# Side-chain requirements of a minibinder against RecX

The binding site on the regulatory protein RecX from Colwelliaceae poses a mixed chemical problem. Its helices present hydrophobic side chains close to a surface rich in arginine and lysine, so a binder must cover nonpolar groups while accommodating charges that are costly to remove from water.

Target sequence, possibly a single domain: MNKDILHQAISYLARREHTQKELVQKLKNKGFEAEEIDEVIRFLVDNNYQSQFRAAQSIIRNRVSRGYGQFYIQNELKQKGISSDIERLAYQDEPVDWFALVEQTYLKKYGDVAIKDPKDKAKRIRFLQARGFSYDEIASVLSLS

Starting 63-residue minibinder: GETFYEYAKRYLLKGEEEDEEEEKDEGEYTEESRAFLRPSPELMRELIALLYPLWVEEQAAQQ

All structures and effects on binding here are computed predictions, not measurements. Each step applies substitutions to the reference, the best design so far, and they are carried forward only where stated.

## 1. S33T+L51I

S33T+L51I is predicted to impair binding. In the reference, binder Ser33 meets target Asn62 and Arg66, and binder Leu51 rests against target Ile10. Both replacements are β-branched, which may suit their helices poorly, but the variant cannot be placed reliably and neither can be blamed individually.

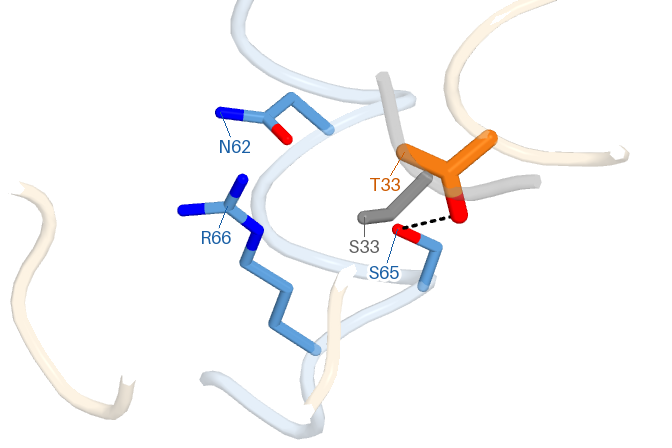
S33T beside target Asn62, Ser65 and Arg66, with the old side chain gray, the new one orange and target residues blue. Here and below, any dashes link polar atoms that lie close in one sampled model; only those that persist from model to model count as bonds in the text.

## 2. E18D+T30S+S33A

With E18D+T30S+S33A, modelled binding deteriorates. Binder Glu18 originally hydrogen-bonds to target Tyr12 and pairs with target Lys30, whereas binder Thr30 has no stable partner. A shorter aspartate might fall short, but the variant's uncertain placement leaves the cause open.

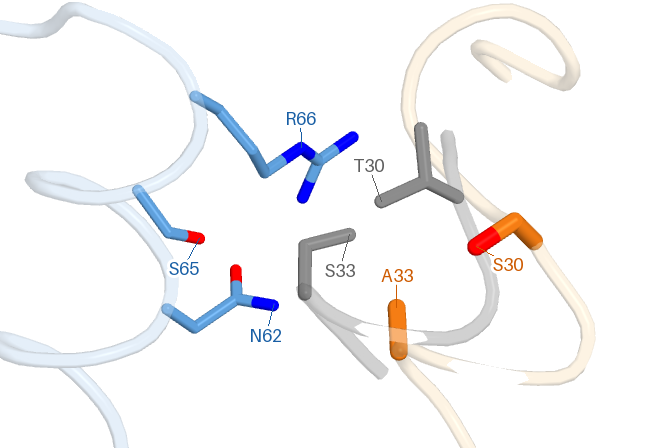
S33A and T30S, superimposed on the reference pose, with target Asn62, Ser65 and Arg66.

## 3. E22K+L47M+L50I

E22K+L47M+L50I is expected to render the binder far less potent. Binder Glu22 pairs with target Arg16 and Lys26, so lysine there plausibly brings repulsion. Binder Leu47 and Leu50 cover the hydrophobic patch around target Ile10, which may also be disturbed. No dependable structure distinguishes these possibilities.

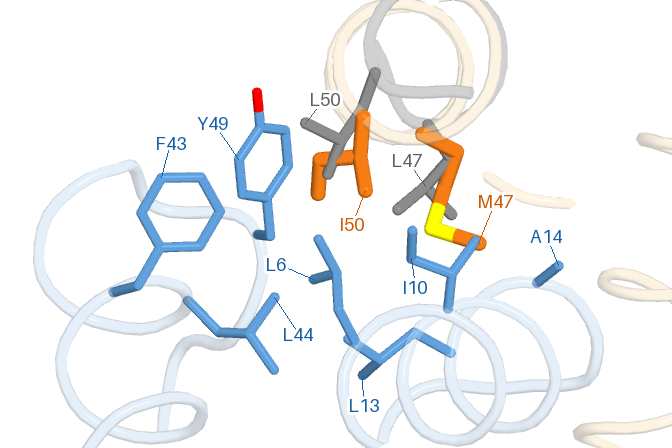
L50I and L47M near target Ile10, Leu13, Ala14, Phe43 and Tyr49.

## 4. M44H+L50V

After M44H+L50V, predicted affinity is about level with the reference. Binder His44 touches target Ala14 as methionine does. Binder Val50 keeps target Ile10 and Tyr49 while exchanging Phe43 for Leu6, suggesting that this patch can accept a smaller aliphatic group.

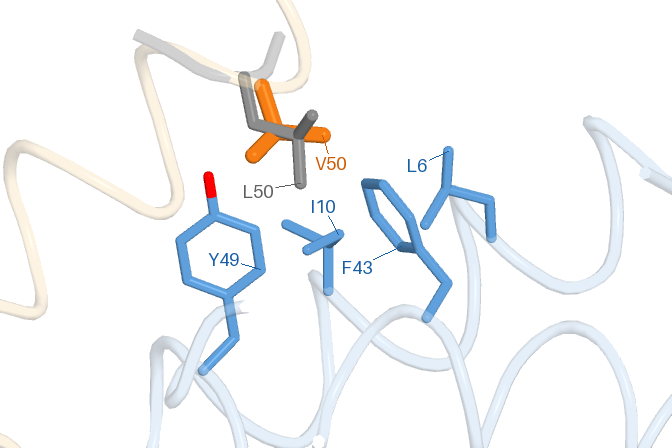
L50V among target Leu6, Ile10, Phe43 and Tyr49.

## 5. E28N

E28N probably makes no difference to modelled binding. Neutralizing this binder loop residue removes its salt bridge to target Arg131. Either that pairing contributes little, or a new hydrogen bond from binder Ser33 to target Ser65 compensates.

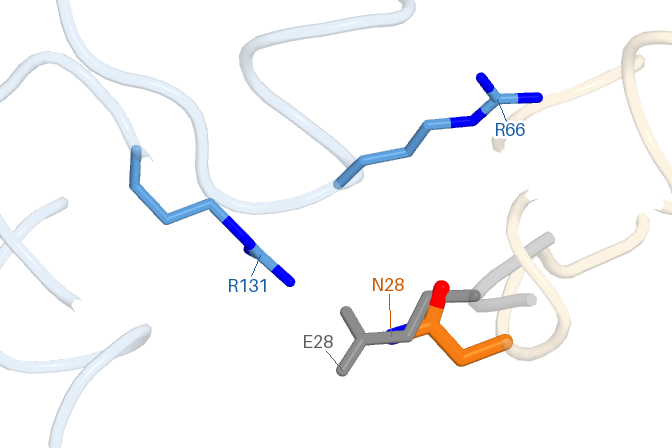
E28N with target Arg66 and Arg131.

## 6. S33D

With S33D, predicted binding improves greatly, and the variant becomes the reference. Binder Ser33 offers a backbone hydrogen bond with target Asn62 and only leans on target Arg66. Aspartate hydrogen-bonds to the asparagine and forms a salt bridge with the arginine, a plausible source of the gain. The binder also shifts, however, bringing its Asp19 to target Lys30 and its Glu21 to target Tyr12 and Lys26.

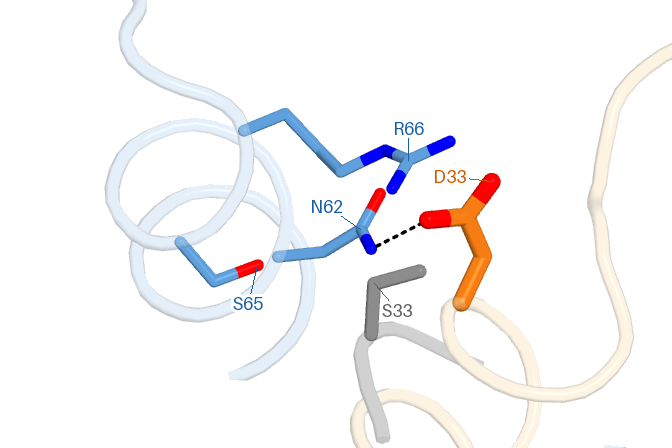
S33D beside target Asn62, Ser65 and Arg66.

## 7. E28N+F36L

E28N+F36L renders the binder much less potent in the prediction. Binder Glu28, now paired with target Arg63, loses that salt bridge. Binder Phe36 spans target Arg61, Asn62 and Ser65, whereas leucine reaches only Arg61. This step alone cannot apportion the loss.

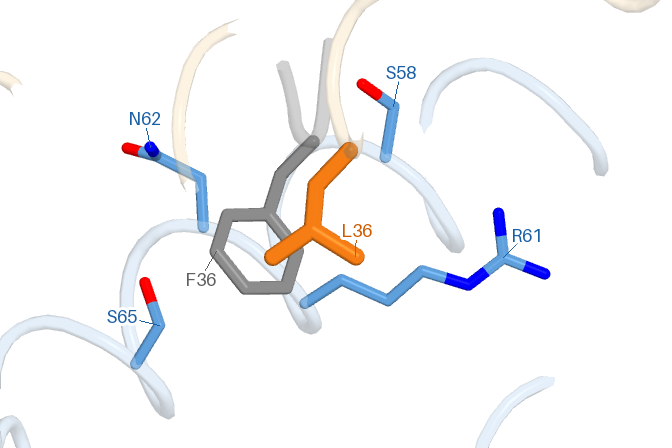
F36L near target Ser58, Arg61, Asn62 and Ser65.

## 8. D33S+F36A

After D33S+F36A, a large loss of affinity is expected. The binder shifts, its Ser33 cannot pair ionically with target Arg66, and its Ala36 falls short of target Ser65. Undoing step 6 could explain the result without any cost from alanine.

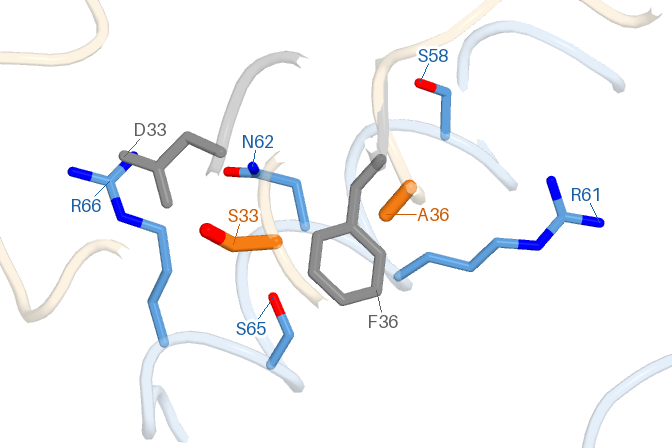
F36A and D33S with target Ser58, Arg61, Asn62, Ser65 and Arg66.

## 9. D33S+F36L

D33S+F36L is predicted to impair binding severely. The salt bridge to target Arg66 again disappears, and binder Leu36 contacts only target Arg61. The reversion shared with step 8 is the simplest explanation.

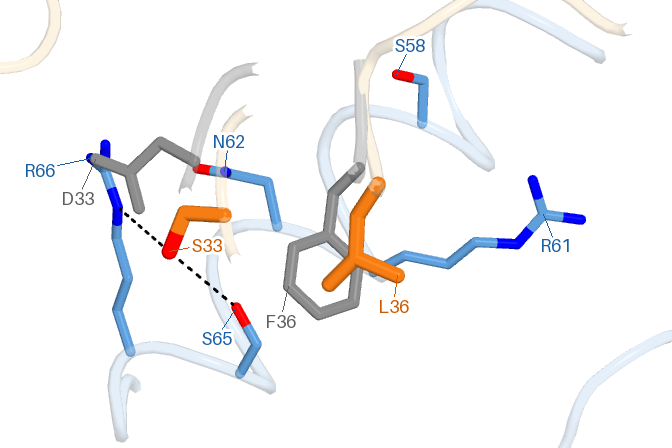
F36L and D33S with target Ser58, Arg61, Asn62, Ser65 and Arg66.

## 10. E28N

With E28N alone, computed binding deteriorates sharply. Binder Asn28 gives up the salt bridge to target Arg63, and binder Asp19 and Glu21 lose the contacts acquired in step 6. The contrast with step 5 suggests that this charge's value depends on the pose. E28N could also account for step 7 by itself.

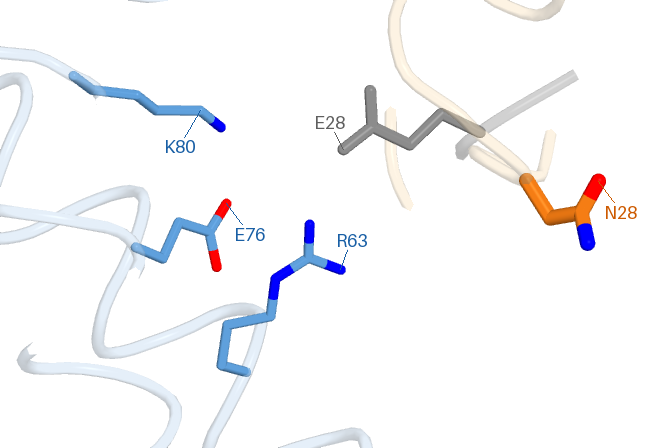
E28N near target Arg63, Glu76 and Lys80.

## 11. E16A+F36L+P53K

E16A+F36L+P53K is predicted to render the binder more potent, and all three substitutions enter the reference. The contacts explain little: binder positions 16 and 53 have no stable partners, and binder Leu36 only grazes target Ser65. Alanine favors helices and proline disrupts them, so the benefit may lie in the binder's own fold.

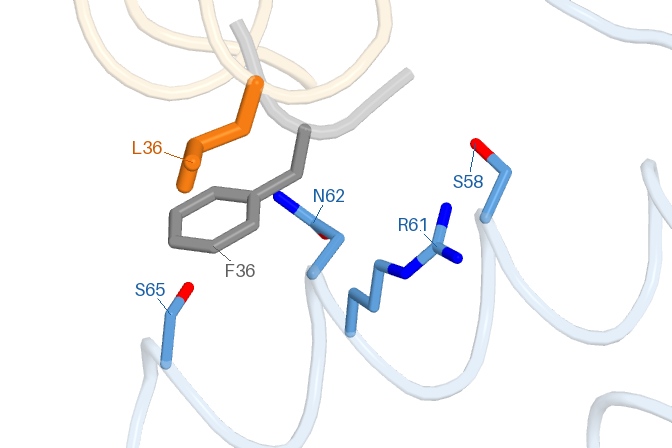
F36L beside target Ser58, Arg61, Asn62 and Ser65.

## 12. L54Y

After L54Y, modelled affinity falls. In the third helix, binder Leu54 lies against target Lys3, Leu6 and His7, and tyrosine loses the histidine contact. Its longer, rigid ring appears to fit this surface less well.

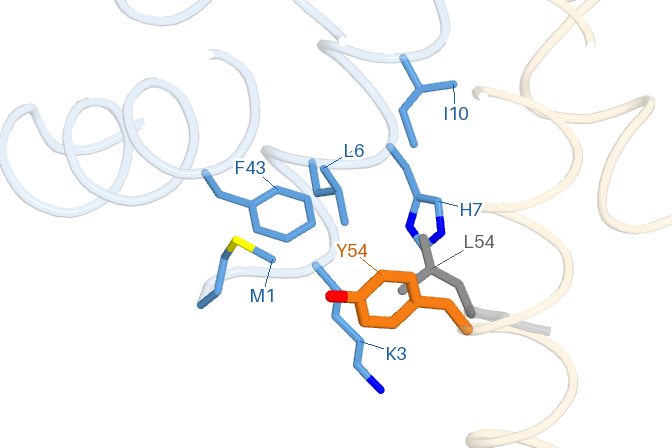
L54Y near target Lys3, Leu6, His7 and Ile10.

## 13. D19Y+L50W

D19Y+L50W brings a large predicted impairment. Binder Asp19 adjoins target Tyr12, and binder Leu50 sits among target Ile10, Phe43 and Tyr49. Tryptophan may crowd a site that accepts valine, but no reliable complex emerges, and removing the acid may matter too.

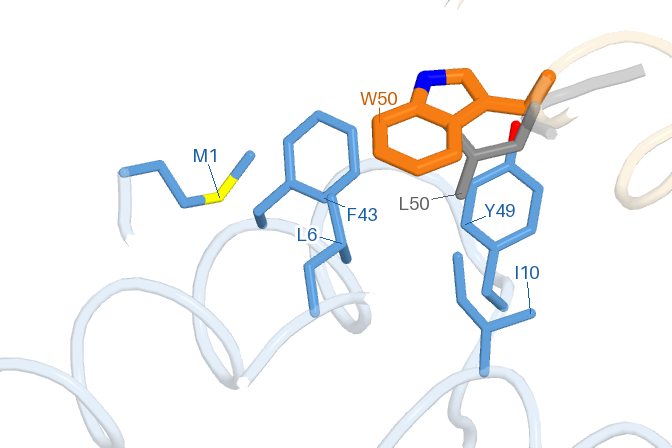
L50W among target Leu6, Ile10, Phe43 and Tyr49.

## 14. Y11S+P39A

With Y11S+P39A, expected binding deteriorates greatly. Binder Ser11 scarcely reaches target His7 and Ser11, both engaged by the tyrosine it replaces. Binder Ala39 keeps target Ala14 but trades packing on target Arg15 for a backbone hydrogen bond. Lost bulk or a looser loop could be responsible.

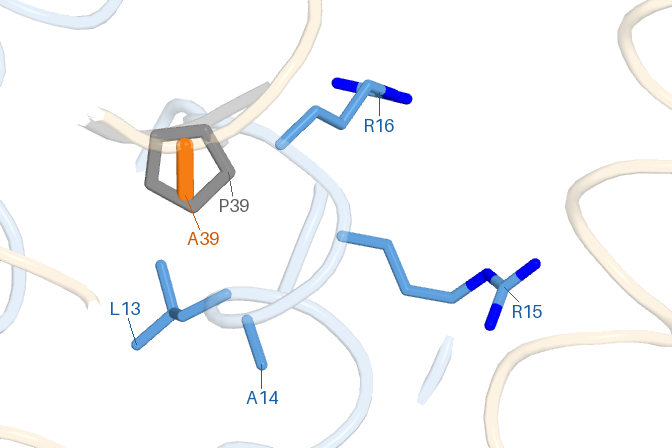
P39A beside target Leu13, Ala14, Arg15 and Arg16.

## 15. E22R+L37E+P39F

E22R+L37E+P39F leaves the binder far less potent in the prediction. Binder Arg22 forfeits a salt bridge to target Arg15 and approaches target Arg16 and Lys80, suggesting repulsion, as in step 3. The pose also shifts, with binder Glu37 placing a charge where leucine packed and binder Phe39 adding bulk near target Leu13.

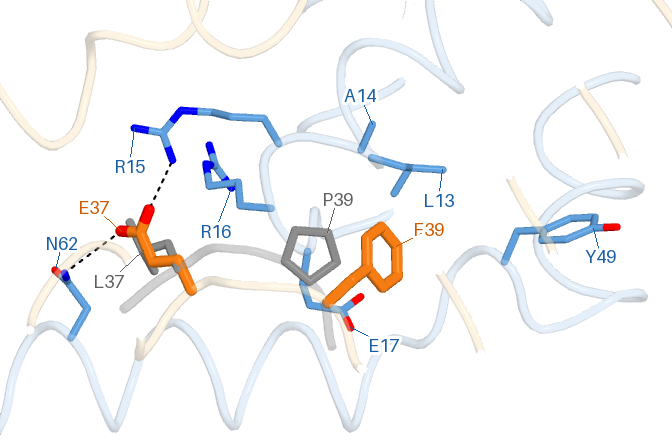
L37E and P39F with target Leu13, Ala14, Arg16, Glu17 and Asn62.

## 16. L12S+L37R+L43Y

After L12S+L37R+L43Y, computed affinity drops steeply. In a shifted pose, binder Arg37 lies against the like-charged target Arg16, a likely penalty. Binder position 12 stays peripheral, and binder Tyr43 adds contact with target Arg54 while keeping Tyr49, though neither change can be cleared.

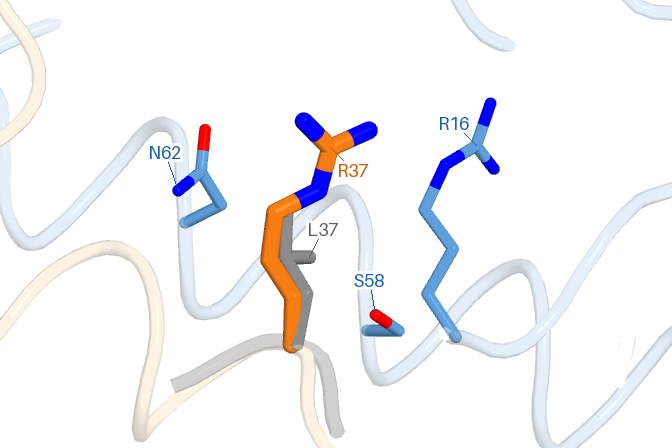
L37R near target Arg16, Ser58 and Asn62.

## 17. L13D+D25Q+D33Q

L13D+D25Q+D33Q is predicted to be roughly neutral. Binder positions 13 and 25 disengage from target Arg15, Arg16 and Lys26. Binder Gln33 replaces the salt bridge to target Arg66 with packing and hydrogen-bonds to the backbone of target Ser65. Those contacts, and a new pairing of binder Glu22 with target Arg16, may compensate, so the charge at binder position 33 seems dispensable here.

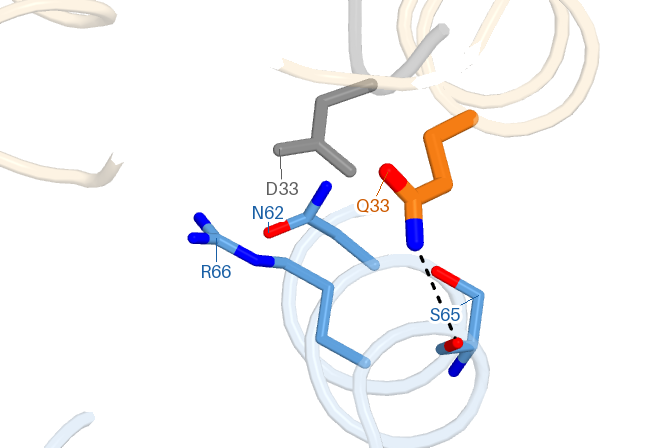
D33Q beside target Asn62, Ser65 and Arg66.

## 18. Y11I+G15A

With Y11I+G15A, modelled binding improves, and both substitutions join the reference. Binder Ile11 preserves the contacts with target His7 and Ser11. Binder Ala15, unlike glycine, nestles against target Ser11 and Tyr12, and binder Lys14 gains target His7, Gln8 and Ser11. A firmer, better-seated first helix is plausible, although neither substitution is tested alone.

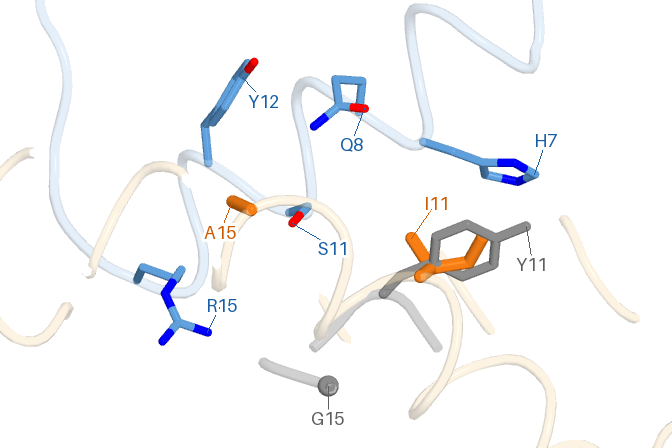
Y11I and G15A with target His7, Gln8, Ser11 and Tyr12.

## 19. E28N

E28N is expected to leave the binder neither more nor less potent, and is not retained. Binder Glu28 now merely brushes target Arg66, so asparagine, which finds no stable partner, apparently has little to lose.

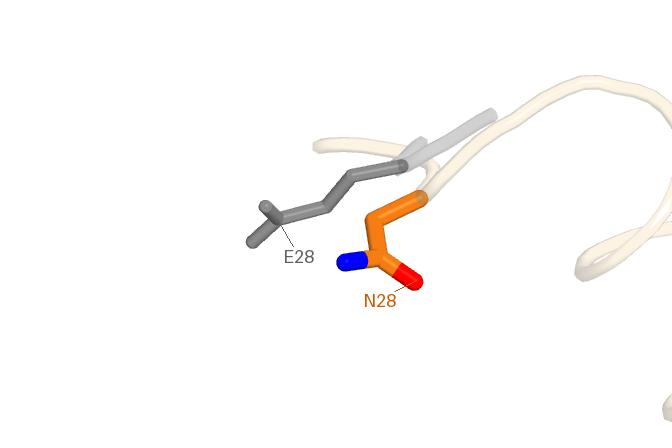
E28N, with no target residue near enough to be drawn.

## The resulting design and its interface

The best design comes from step 18. It carries Y11I+G15A+E16A+S33D+F36L+P53K and is predicted to bind far better than the starting design, with a confidently modelled interface.

Final sequence: GETFYEYAKRILLKAAEEDEEEEKDEGEYTEEDRALLRPSPELMRELIALLYKLWVEEQAAQQ

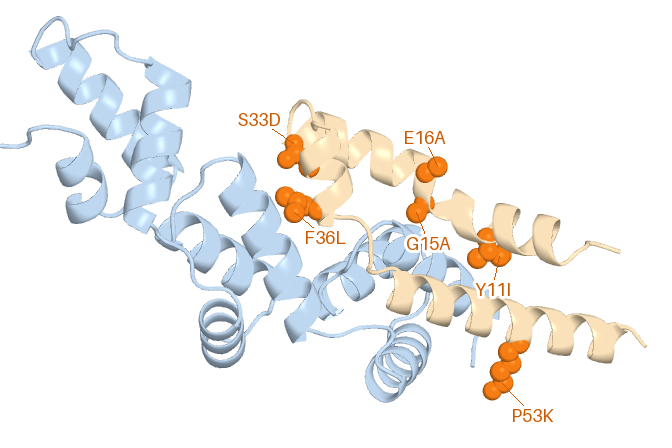
The final complex, with the target pale blue, the binder pale orange and side chains that differ from the start as orange spheres.

The predictions favor a binder that matches both kinds of surface on RecX. Binder Leu43, Leu47, Leu50, Leu51 and Leu54 cover the patch formed by target Leu6, Ile10, Leu13, Ala14, Phe43 and Tyr49. Moderate aliphatic side chains suit it, and every variant introducing an aromatic ring at these positions fares worse. Binder Ile11 and Ala15 together suit the adjoining face, while binder Leu37 and Pro39 are best kept, though only tested in combinations.

Toward the basic surface, the predictions favor acids: binder Glu18, Asp19, Glu22 and Glu26 all form salt bridges, and positive charge at binder positions 22 and 37 is best avoided. Beside target Arg66, binder position 33 prefers aspartate to serine, although its salt bridge does not persist in the final model and glutamine is tolerated in combination. An acid at binder position 28 appears important only when it reaches target Arg63, so each charge should be judged in the pose the binder currently adopts.